The target is a fungal BZIP domain-containing protein from Sordariomycetes: MNQSTQALQKRLSEAIAEHGKKQEELNEILEFLETIDNADLDQMSGSASSARNRRRKAKTQTVRDEKDRYEKKRDDLEVAMARMLEKIYEIKEALNSEAH

The starting antibody Fv, numbered sequentially along each chain: VH: QVQLKQSGPGLVQPSQSLSITCTVSGFSLTSYNVHWVRQSPGKGLEWLGVIKSDGITVYNTPFTSRLSINKDNSKSQVFFKMNSLQSNDTAIYYCARGGPNYSSYFDYWGQGTLVTVSA VL: DILLTQSPVILSVSPGERVSFSCRASQSIFFALHWYQQRTNGSPRLLIKYVIQLEDGIPSRFSGSGSGTDFTLSINSVESEDIADYYCQQEKRRPYTFGAGTKLELK

Modelled complex:
Amino acid sequence: MNQSTQALQKRLSEAIAEHGKKQEELNEILEFLETIDNADLDQMSGSASSARNRRRKAKTQTVRDEKDRYEKKRDDLEVAMARMLEKIYEIKEALNSEAH
Amino acid sequence: QVQLKQSGPGLVQPSQSLSITCTVSGFSLTSYNVHWVRQSPGKGLEWLGVIKSDGITVYNTPFTSRLSINKDNSKSQVFFKMNSLQSNDTAIYYCARGGPNYSSYFDYWGQGTLVTVSA
Amino acid sequence: DILLTQSPVILSVSPGERVSFSCRASQSIFFALHWYQQRTNGSPRLLIKYVIQLEDGIPSRFSGSGSGTDFTLSINSVESEDIADYYCQQEKRRPYTFGAGTKLELK
Repeated sequence: MNQSTQALQKRLSEAIAEHGKKQEELNEILEFLETIDNADLDQMSGSASSARNRRRKAKTQTVRDEKDRYEKKRDDLEVAMARMLEKIYEIKEALNSEAH
Repeated sequence: QVQLKQSGPGLVQPSQSLSITCTVSGFSLTSYNVHWVRQSPGKGLEWLGVIKSDGITVYNTPFTSRLSINKDNSKSQVFFKMNSLQSNDTAIYYCARGGPNYSSYFDYWGQGTLVTVSA
Repeated sequence: DILLTQSPVILSVSPGERVSFSCRASQSIFFALHWYQQRTNGSPRLLIKYVIQLEDGIPSRFSGSGSGTDFTLSINSVESEDIADYYCQQEKRRPYTFGAGTKLELK
């Protein structure tokens, strides 16, 4: 195997490993978002107090802000991973051309 | 060595209940999710539900009224119960481990439990 | 629910040939697609996760490609032990769904 092919194979292995690490990060974000979606903060009712209602509404807004932040993280990460996948396919195509 | 061993099998009469125990080894039920999947000639592979490492369950919508998944972490056992079986519930039932880091690919599977519901 | 359509239903090949299995999703699943092998009387066996990641212990003759809605599993030189059914599965949205499978057989 010549040095050019060895370099491409190393780049491919590193790119797949990095994509795997990003997938692990994405999975943690998705689990967090599912936990928020399963929680029904609007149905957590105290039976009477205006102070409890204000606290519940403030807690609900904080959860929505966290959800928005994690959805942004998810979207950005998915874009980055799509770019990584394109690079992986370019390296695979270059390796196929070197074999011929 | 990761293993999932299933109890079974059953010839089940219509309207009766199915119970399967999945005994796991080589990993902790507090660290991995366990899923249930069945395979039938009519619908192929069909995801039924999951019990998560924290004990939360999620069921595929058609089964929510008759499926119950529980576990005993100290005994390394997951319990699958489905009520009101009919002939179209005839299938091989599998327990399967979800991948690490909350992944829902299924990296280890039980041997399967053939369940036949008589007509 | 996300529908996965596998084609063809049956692939007939000779040992040493390259084969490809198609899986098409009814909506984008990005790269949340996995491949399984199932031999006669066996349980499914994970081959590839997240389109491109070969599971430990799986021979390097297996590879995956695709994104979005169009995915391919390839075997670059079929061996007799590869005779099995092959399934794709999506993890993008619950309920997780499987394709109907492609049977690989020898001529």

All structures and binding effects described here are computed, not measured.

## Trial 1: L:R94→K

L:R94, in CDR-L3, forms a salt bridge with target E34 (H: and L: mark the binder's heavy and light chains; unprefixed residues are the target's). With L:R94→K, predicted binding is stronger, and this design becomes the parent for the next trial. Lysine keeps the same salt bridge, so the contacts do not explain the gain.

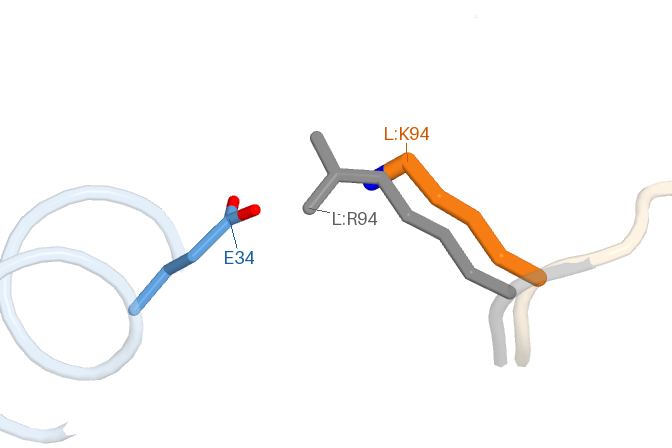
L:R94→K beside target E34, with the old side chain gray, the new one orange and the target blue. Only one of the repeated predictions is pictured each time, with dashes for its possible hydrogen bonds; the text goes by what most predictions agree on, which may be fewer bonds.

## Trial 2: H:Y102→D

H:Y102→D replaces a CDR-H3 ring that lies against E28 and E31. Computed binding goes down sharply, and the parent stays. The variant cannot be placed reliably on the target. A carboxylate between two glutamates would probably be repelled, and it offers little packing surface.

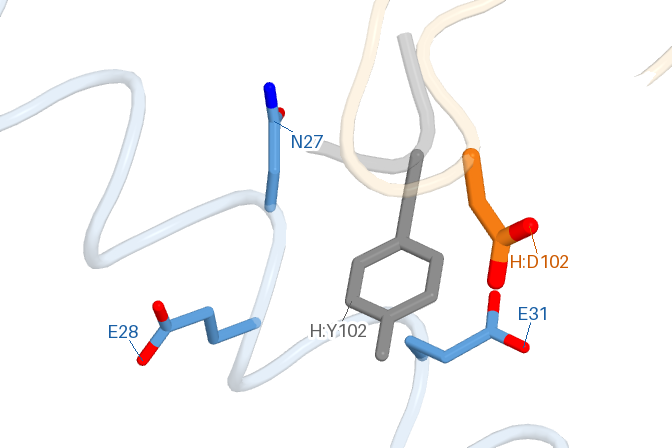
H:Y102→D laid onto the parent's pose, near target N27, E28 and E31.

## Trial 3: H:Y102→H + H:S103→R + L:F30→I

H:Y102 touches E28 and E31, its neighbor H:S103 hydrogen-bonds to N27, and L:F30 in CDR-L1 rests against E78. The combination ranks far worse and is dropped. Its binding position is too uncertain to show contacts, and no single change can be blamed.

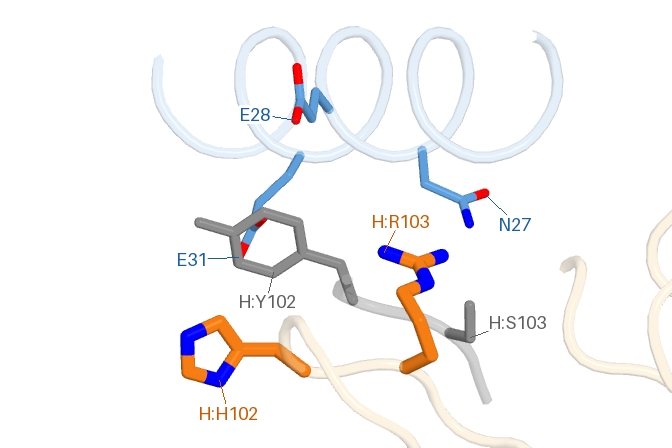
H:Y102→H and H:S103→R with target N27, E28 and E31.

## Trial 4: H:N101→K + L:F30→W + L:V51→L

The backbone of H:N101 in CDR-H3 hydrogen-bonds to N27, L:F30 contacts E78, and L:V51 in CDR-L2 only grazes Y89. Predicted binding is much stronger, and all three changes enter the parent.

H:K101 lies along E24 and forms a salt bridge with it, L:W30 keeps the E78 contact, and L:L51 reaches L85. The unchanged L:F31 also picks up H19. Charge pairing and fuller hydrophobic packing may both help, though their shares cannot be separated.

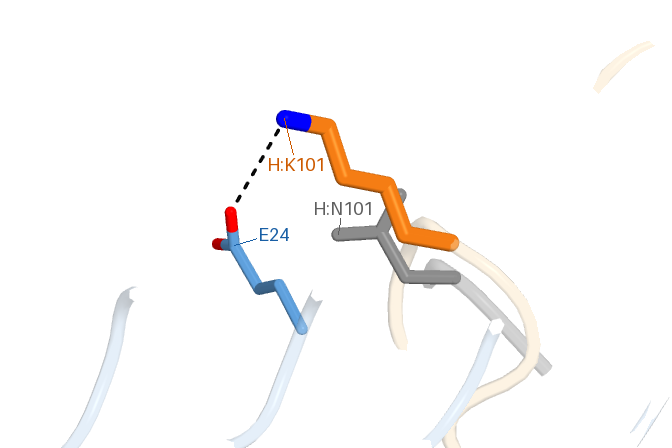
H:N101→K beside target E24.

## Trial 5: L:E91→Q

L:E91→Q removes a charge from a CDR-L3 residue that just brushes N27. The change is predicted to be neutral and is not kept. Glutamine makes the same faint contact. Elsewhere, H:K101 trades its E24 salt bridge for a backbone hydrogen bond to N27, and H:Y102 also meets N27, so small losses and gains may cancel.

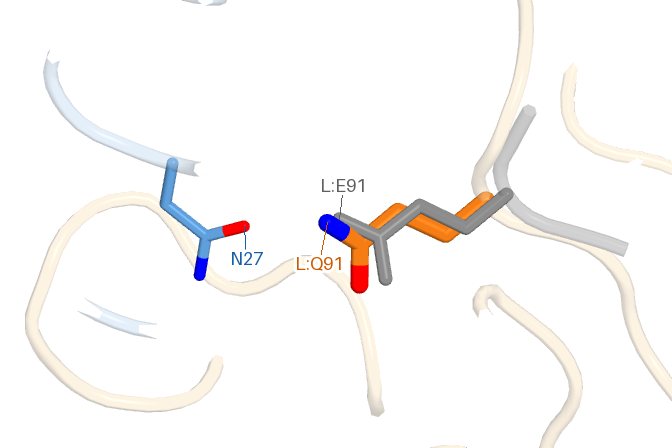
L:E91→Q near target N27.

## Trial 6: H:Y102→L

H:Y102→L puts an aliphatic side chain where the ring meets E28 and E31. The variant ranks about the same, so the parent keeps tyrosine. Leucine covers both glutamates and adds N27. Together with the aspartate result, this suggests that uncharged packing surface matters here more than aromaticity.

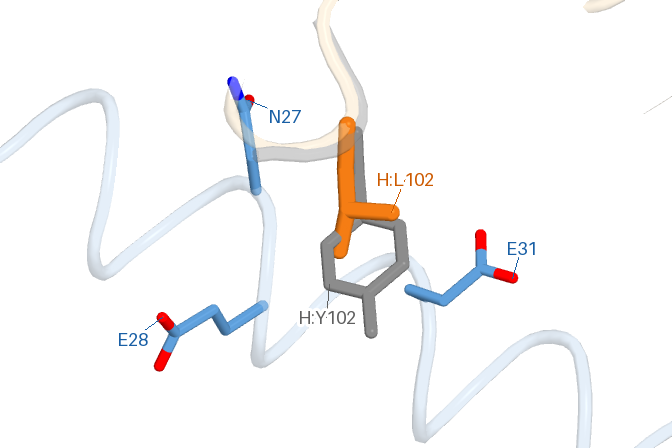
H:Y102→L with target N27, E28 and E31.

## Trial 7: H:Y102→W + H:S103→D + L:F31→W

H:Y102 sits against E28 and E31, H:S103 bonds to N27, and L:F31 in CDR-L1 nestles among H19, M81, A82 and L85. Computed binding goes down, and the set is discarded.

Both heavy-chain replacements keep their contacts. L:W31 gains E78 and a hydrogen bond to Q23 but leaves L85. L:Y50 loses its hydrogen bond to N27, while the H:K101 backbone gains one. The larger ring may fit less well, or aspartate may be unwelcome near this acidic helix.

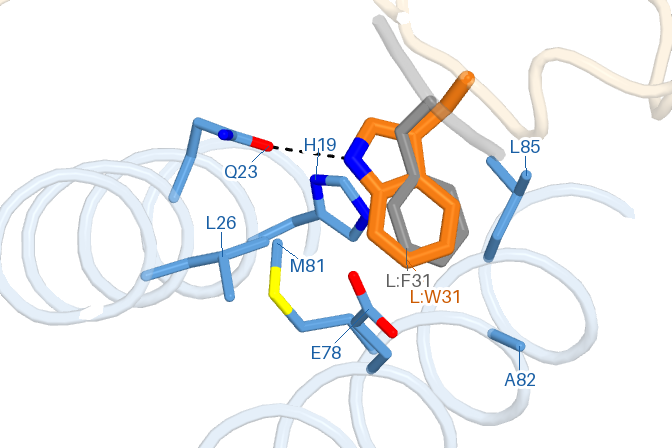
L:F31→W among target H19, Q23, L26, E78, M81, A82 and L85.

## Trial 8: L:L51→Q

L:L51→Q makes a polar residue of the leucine that touches L85. This is predicted to be strongly deleterious, and leucine stays. Glutamine hydrogen-bonds to Y89 instead of contacting L85, and the H:K101 salt bridge disappears. That bridge was lost without net cost in trial 5, so the missing hydrophobic contact is the likelier cause.

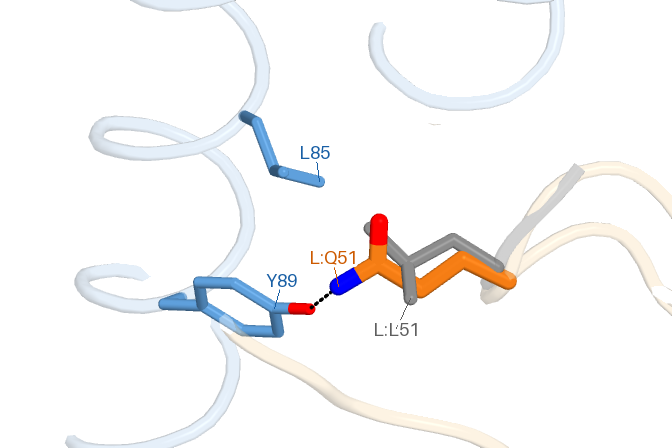
L:L51→Q with target L85 and Y89.

## Trial 9: L:F31→H + L:Y50→D + L:L51→Y

L:F31 contacts H19, M81, A82 and L85, while L:L51 also touches L85. L:Y50, in CDR-L2, leans on Q23 and hydrogen-bonds to N27. Predicted binding is far weaker, and the parent stands. No dependable arrangement of the complex emerges. Making three neighboring contact residues more polar plausibly disrupts their shared packing.

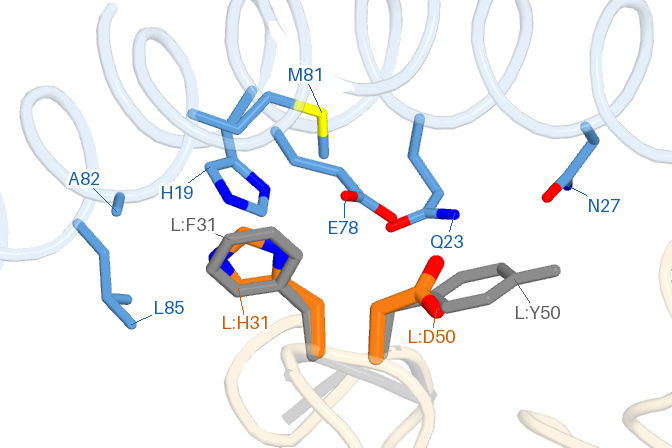
L:F31→H and L:Y50→D laid onto the parent's pose, with target H19, Q23, N27, E78, M81, A82 and L85.

## Trial 10: L:E91→K

L:E91→K reverses the charge of the residue skimming N27. It ranks worse and is set aside. Lysine makes only glancing contact with N27 and L30, and H:S103 loses its hydrogen bond to N27. Since glutamine was tolerated, the trouble may be a longer, positive side chain with no acidic partner.

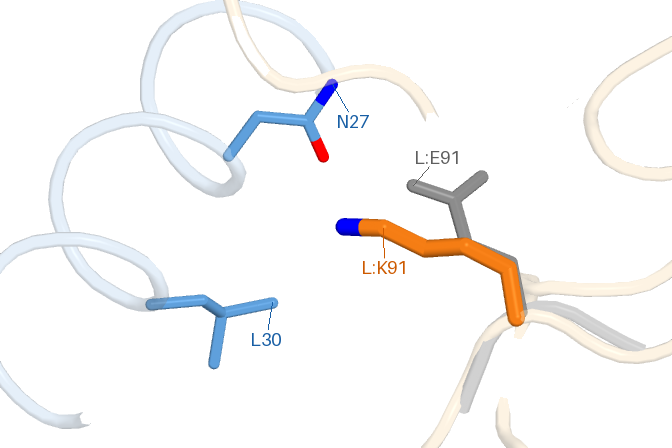
L:E91→K near target N27 and L30.

## Trial 11: L:W30→I + L:A32→M + L:E91→R

L:W30 rests against E78, L:A32 in CDR-L1 has no lasting target contact, and L:E91 grazes N27. Together the changes are predicted to be deleterious, and none is kept.

L:I30 retains E78, L:M32 reaches L26 and L30, and L:R91 brushes N27 and L30. L:F31 swaps A82 for L26, and L:K94 gains a salt bridge to E31. Two hydrogen bonds go, from H:S103 to N27 and from the L:G64 backbone to target K92. The first loss echoes trial 10, hinting at the positive charge at L:91, though arginine is not tested alone.

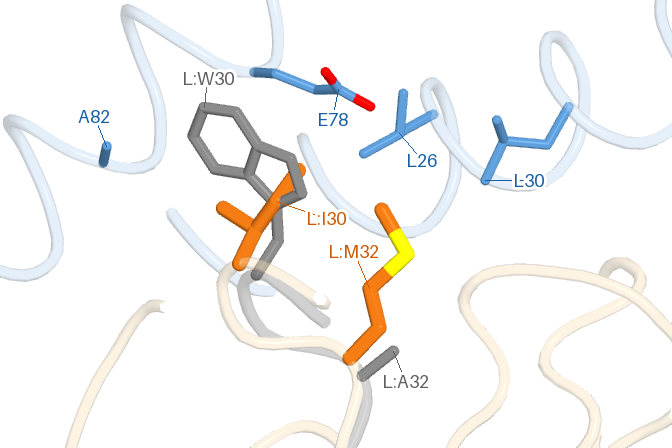
L:W30→I and L:A32→M with target L26, L30, E78 and A82.

## Trial 12: L:F31→L

L:F31→L removes the ring set among H19, M81, A82 and L85. Computed binding goes down steeply, so phenylalanine remains. Leucine keeps the other contacts but misses A82. Hydrophobicity alone seems insufficient, and the broad, flat ring probably fills this space between the helices better.

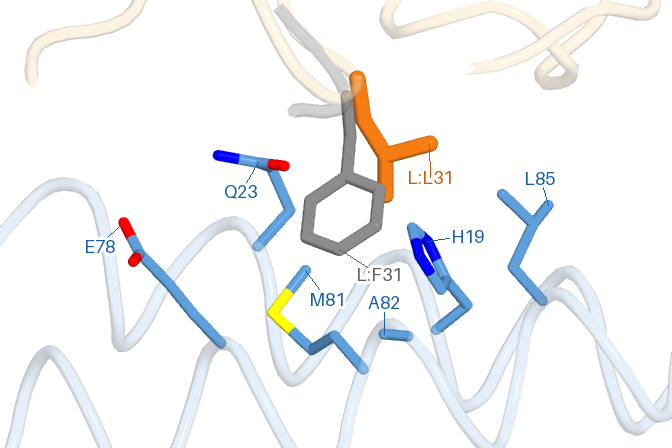
L:F31→L among target H19, Q23, E78, M81, A82 and L85.

## Trial 13: H:S103→V + L:W30→R + L:F31→T

H:S103 hydrogen-bonds to N27, L:W30 touches E78, and L:F31 spans H19, M81, A82 and L85. Predicted binding is weaker, leaving the parent in place.

H:V103 touches N27 without bonding, and L:R30 adds a salt bridge to E78. L:T31 keeps H19 and bonds to Q23 but abandons the hydrophobic patch. Salt bridges from H:K52 to E31, H:K101 to E24 and L:K92 to E78 all vanish. The new polar contacts apparently cannot repay these losses.

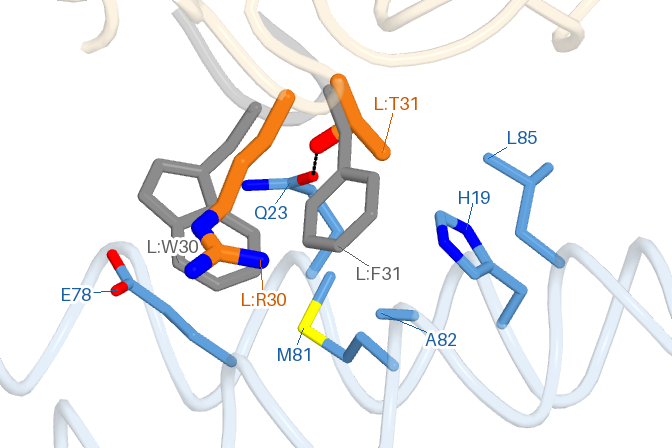
L:F31→T and L:W30→R with target H19, Q23, E78, M81, A82 and L85.

## Trial 14: H:D54→N + H:Y102→L + L:K92→R

H:D54 in CDR-H2 makes no consistent target contact, H:Y102 lies against E28 and E31, and L:K92 in CDR-L3 pairs with E78. Computed binding goes up, and this becomes the parent.

H:N54 stays clear of the target, H:L102 adds N27, and L:R92 keeps the salt bridge despite approaching the like-charged R74. L:K94 sits more closely against E34, while L:G64 loses its backbone bond to target K92. Leucine alone was neutral, so the gain may come from the arginine, from shedding a negative charge against an acidic target surface, or from the combination.

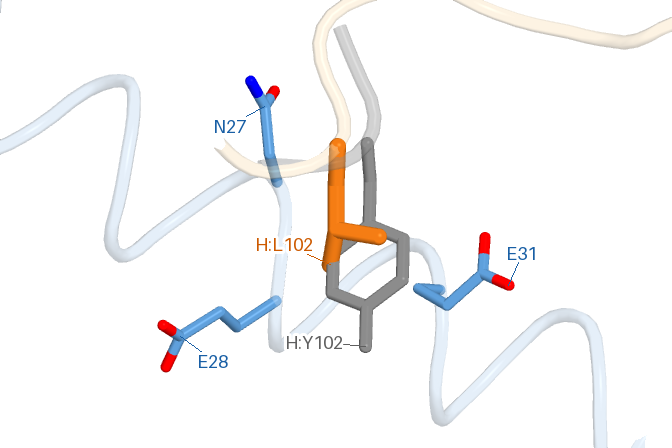
H:Y102→L with target N27, E28 and E31.

## Trial 15: H:Y32→N + L:W30→G + L:R92→N

H:Y32 in CDR-H1 has no persistent target contact, whereas L:W30 lies against E78 and L:R92 forms a salt bridge with it, close to R74. The variant ranks worse and is not adopted. None of the new residues holds a contact. L:G64 regains its bond to target K92, but L:K94 loosens against E34. Releasing both holds on E78 is the likely cost.

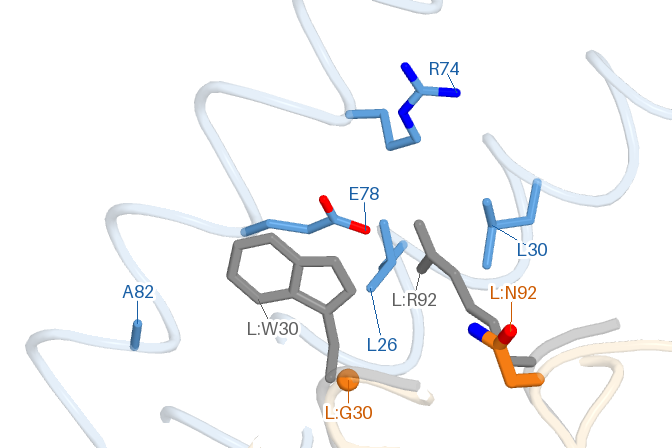
L:R92→N and L:W30→G with target L26, L30, R74, E78 and A82.

## The final design

The best design, from trial 14, ranks far better than the start and has a confidently modelled interface: VH: QVQLKQSGPGLVQPSQSLSITCTVSGFSLTSYNVHWVRQSPGKGLEWLGVIKSNGITVYNTPFTSRLSINKDNSKSQVFFKMNSLQSNDTAIYYCARGGPKLSSYFDYWGQGTLVTVSA VL: DILLTQSPVILSVSPGERVSFSCRASQSIWFALHWYQQRTNGSPRLLIKYLIQLEDGIPSRFSGSGSGTDFTLSINSVESEDIADYYCQQERRKPYTFGAGTKLELK

It carries H:D54→N + H:N101→K + H:Y102→L + L:F30→W + L:V51→L + L:K92→R + L:R94→K.

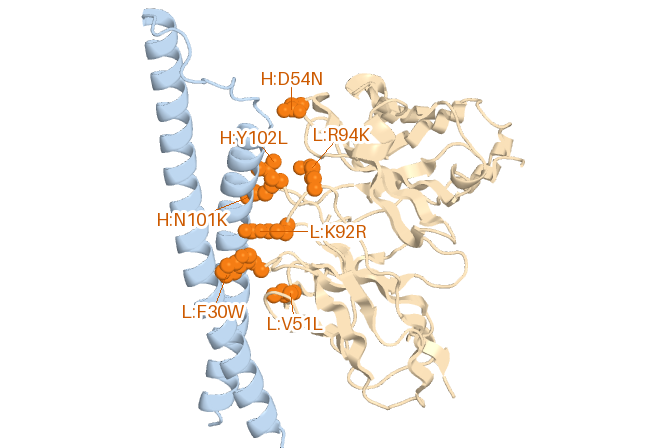
The final complex, with the target pale blue, the binder pale orange and side chains that differ from the start as orange spheres.

## What this target wants

The predictions favor hydrophobic cover for the helical patch at M81, A82, L85, I88 and Y89. Phenylalanine at L:31 and leucine at L:51 have the clearest support from single changes. The untested L:I52 meets L85, I88 and Y89, and framework residues L:S65 and L:G66 also engage Y89.

On the other helix, the best design uses L:Y50 against Q23 and N27, and an uncharged packing residue, leucine or tyrosine, at H:102. Positive side chains pair with the glutamates: H:K101 with E24, H:K52 with E31, L:K94 with E34 and L:R92 with E78, where L:W30 adds a broad contact.

The predictions argue against aspartate at H:102, smaller side chains at L:31, glutamine at L:51 and positive charge at L:91. New hydrogen bonds do not appear to compensate for lost hydrophobic packing on this surface.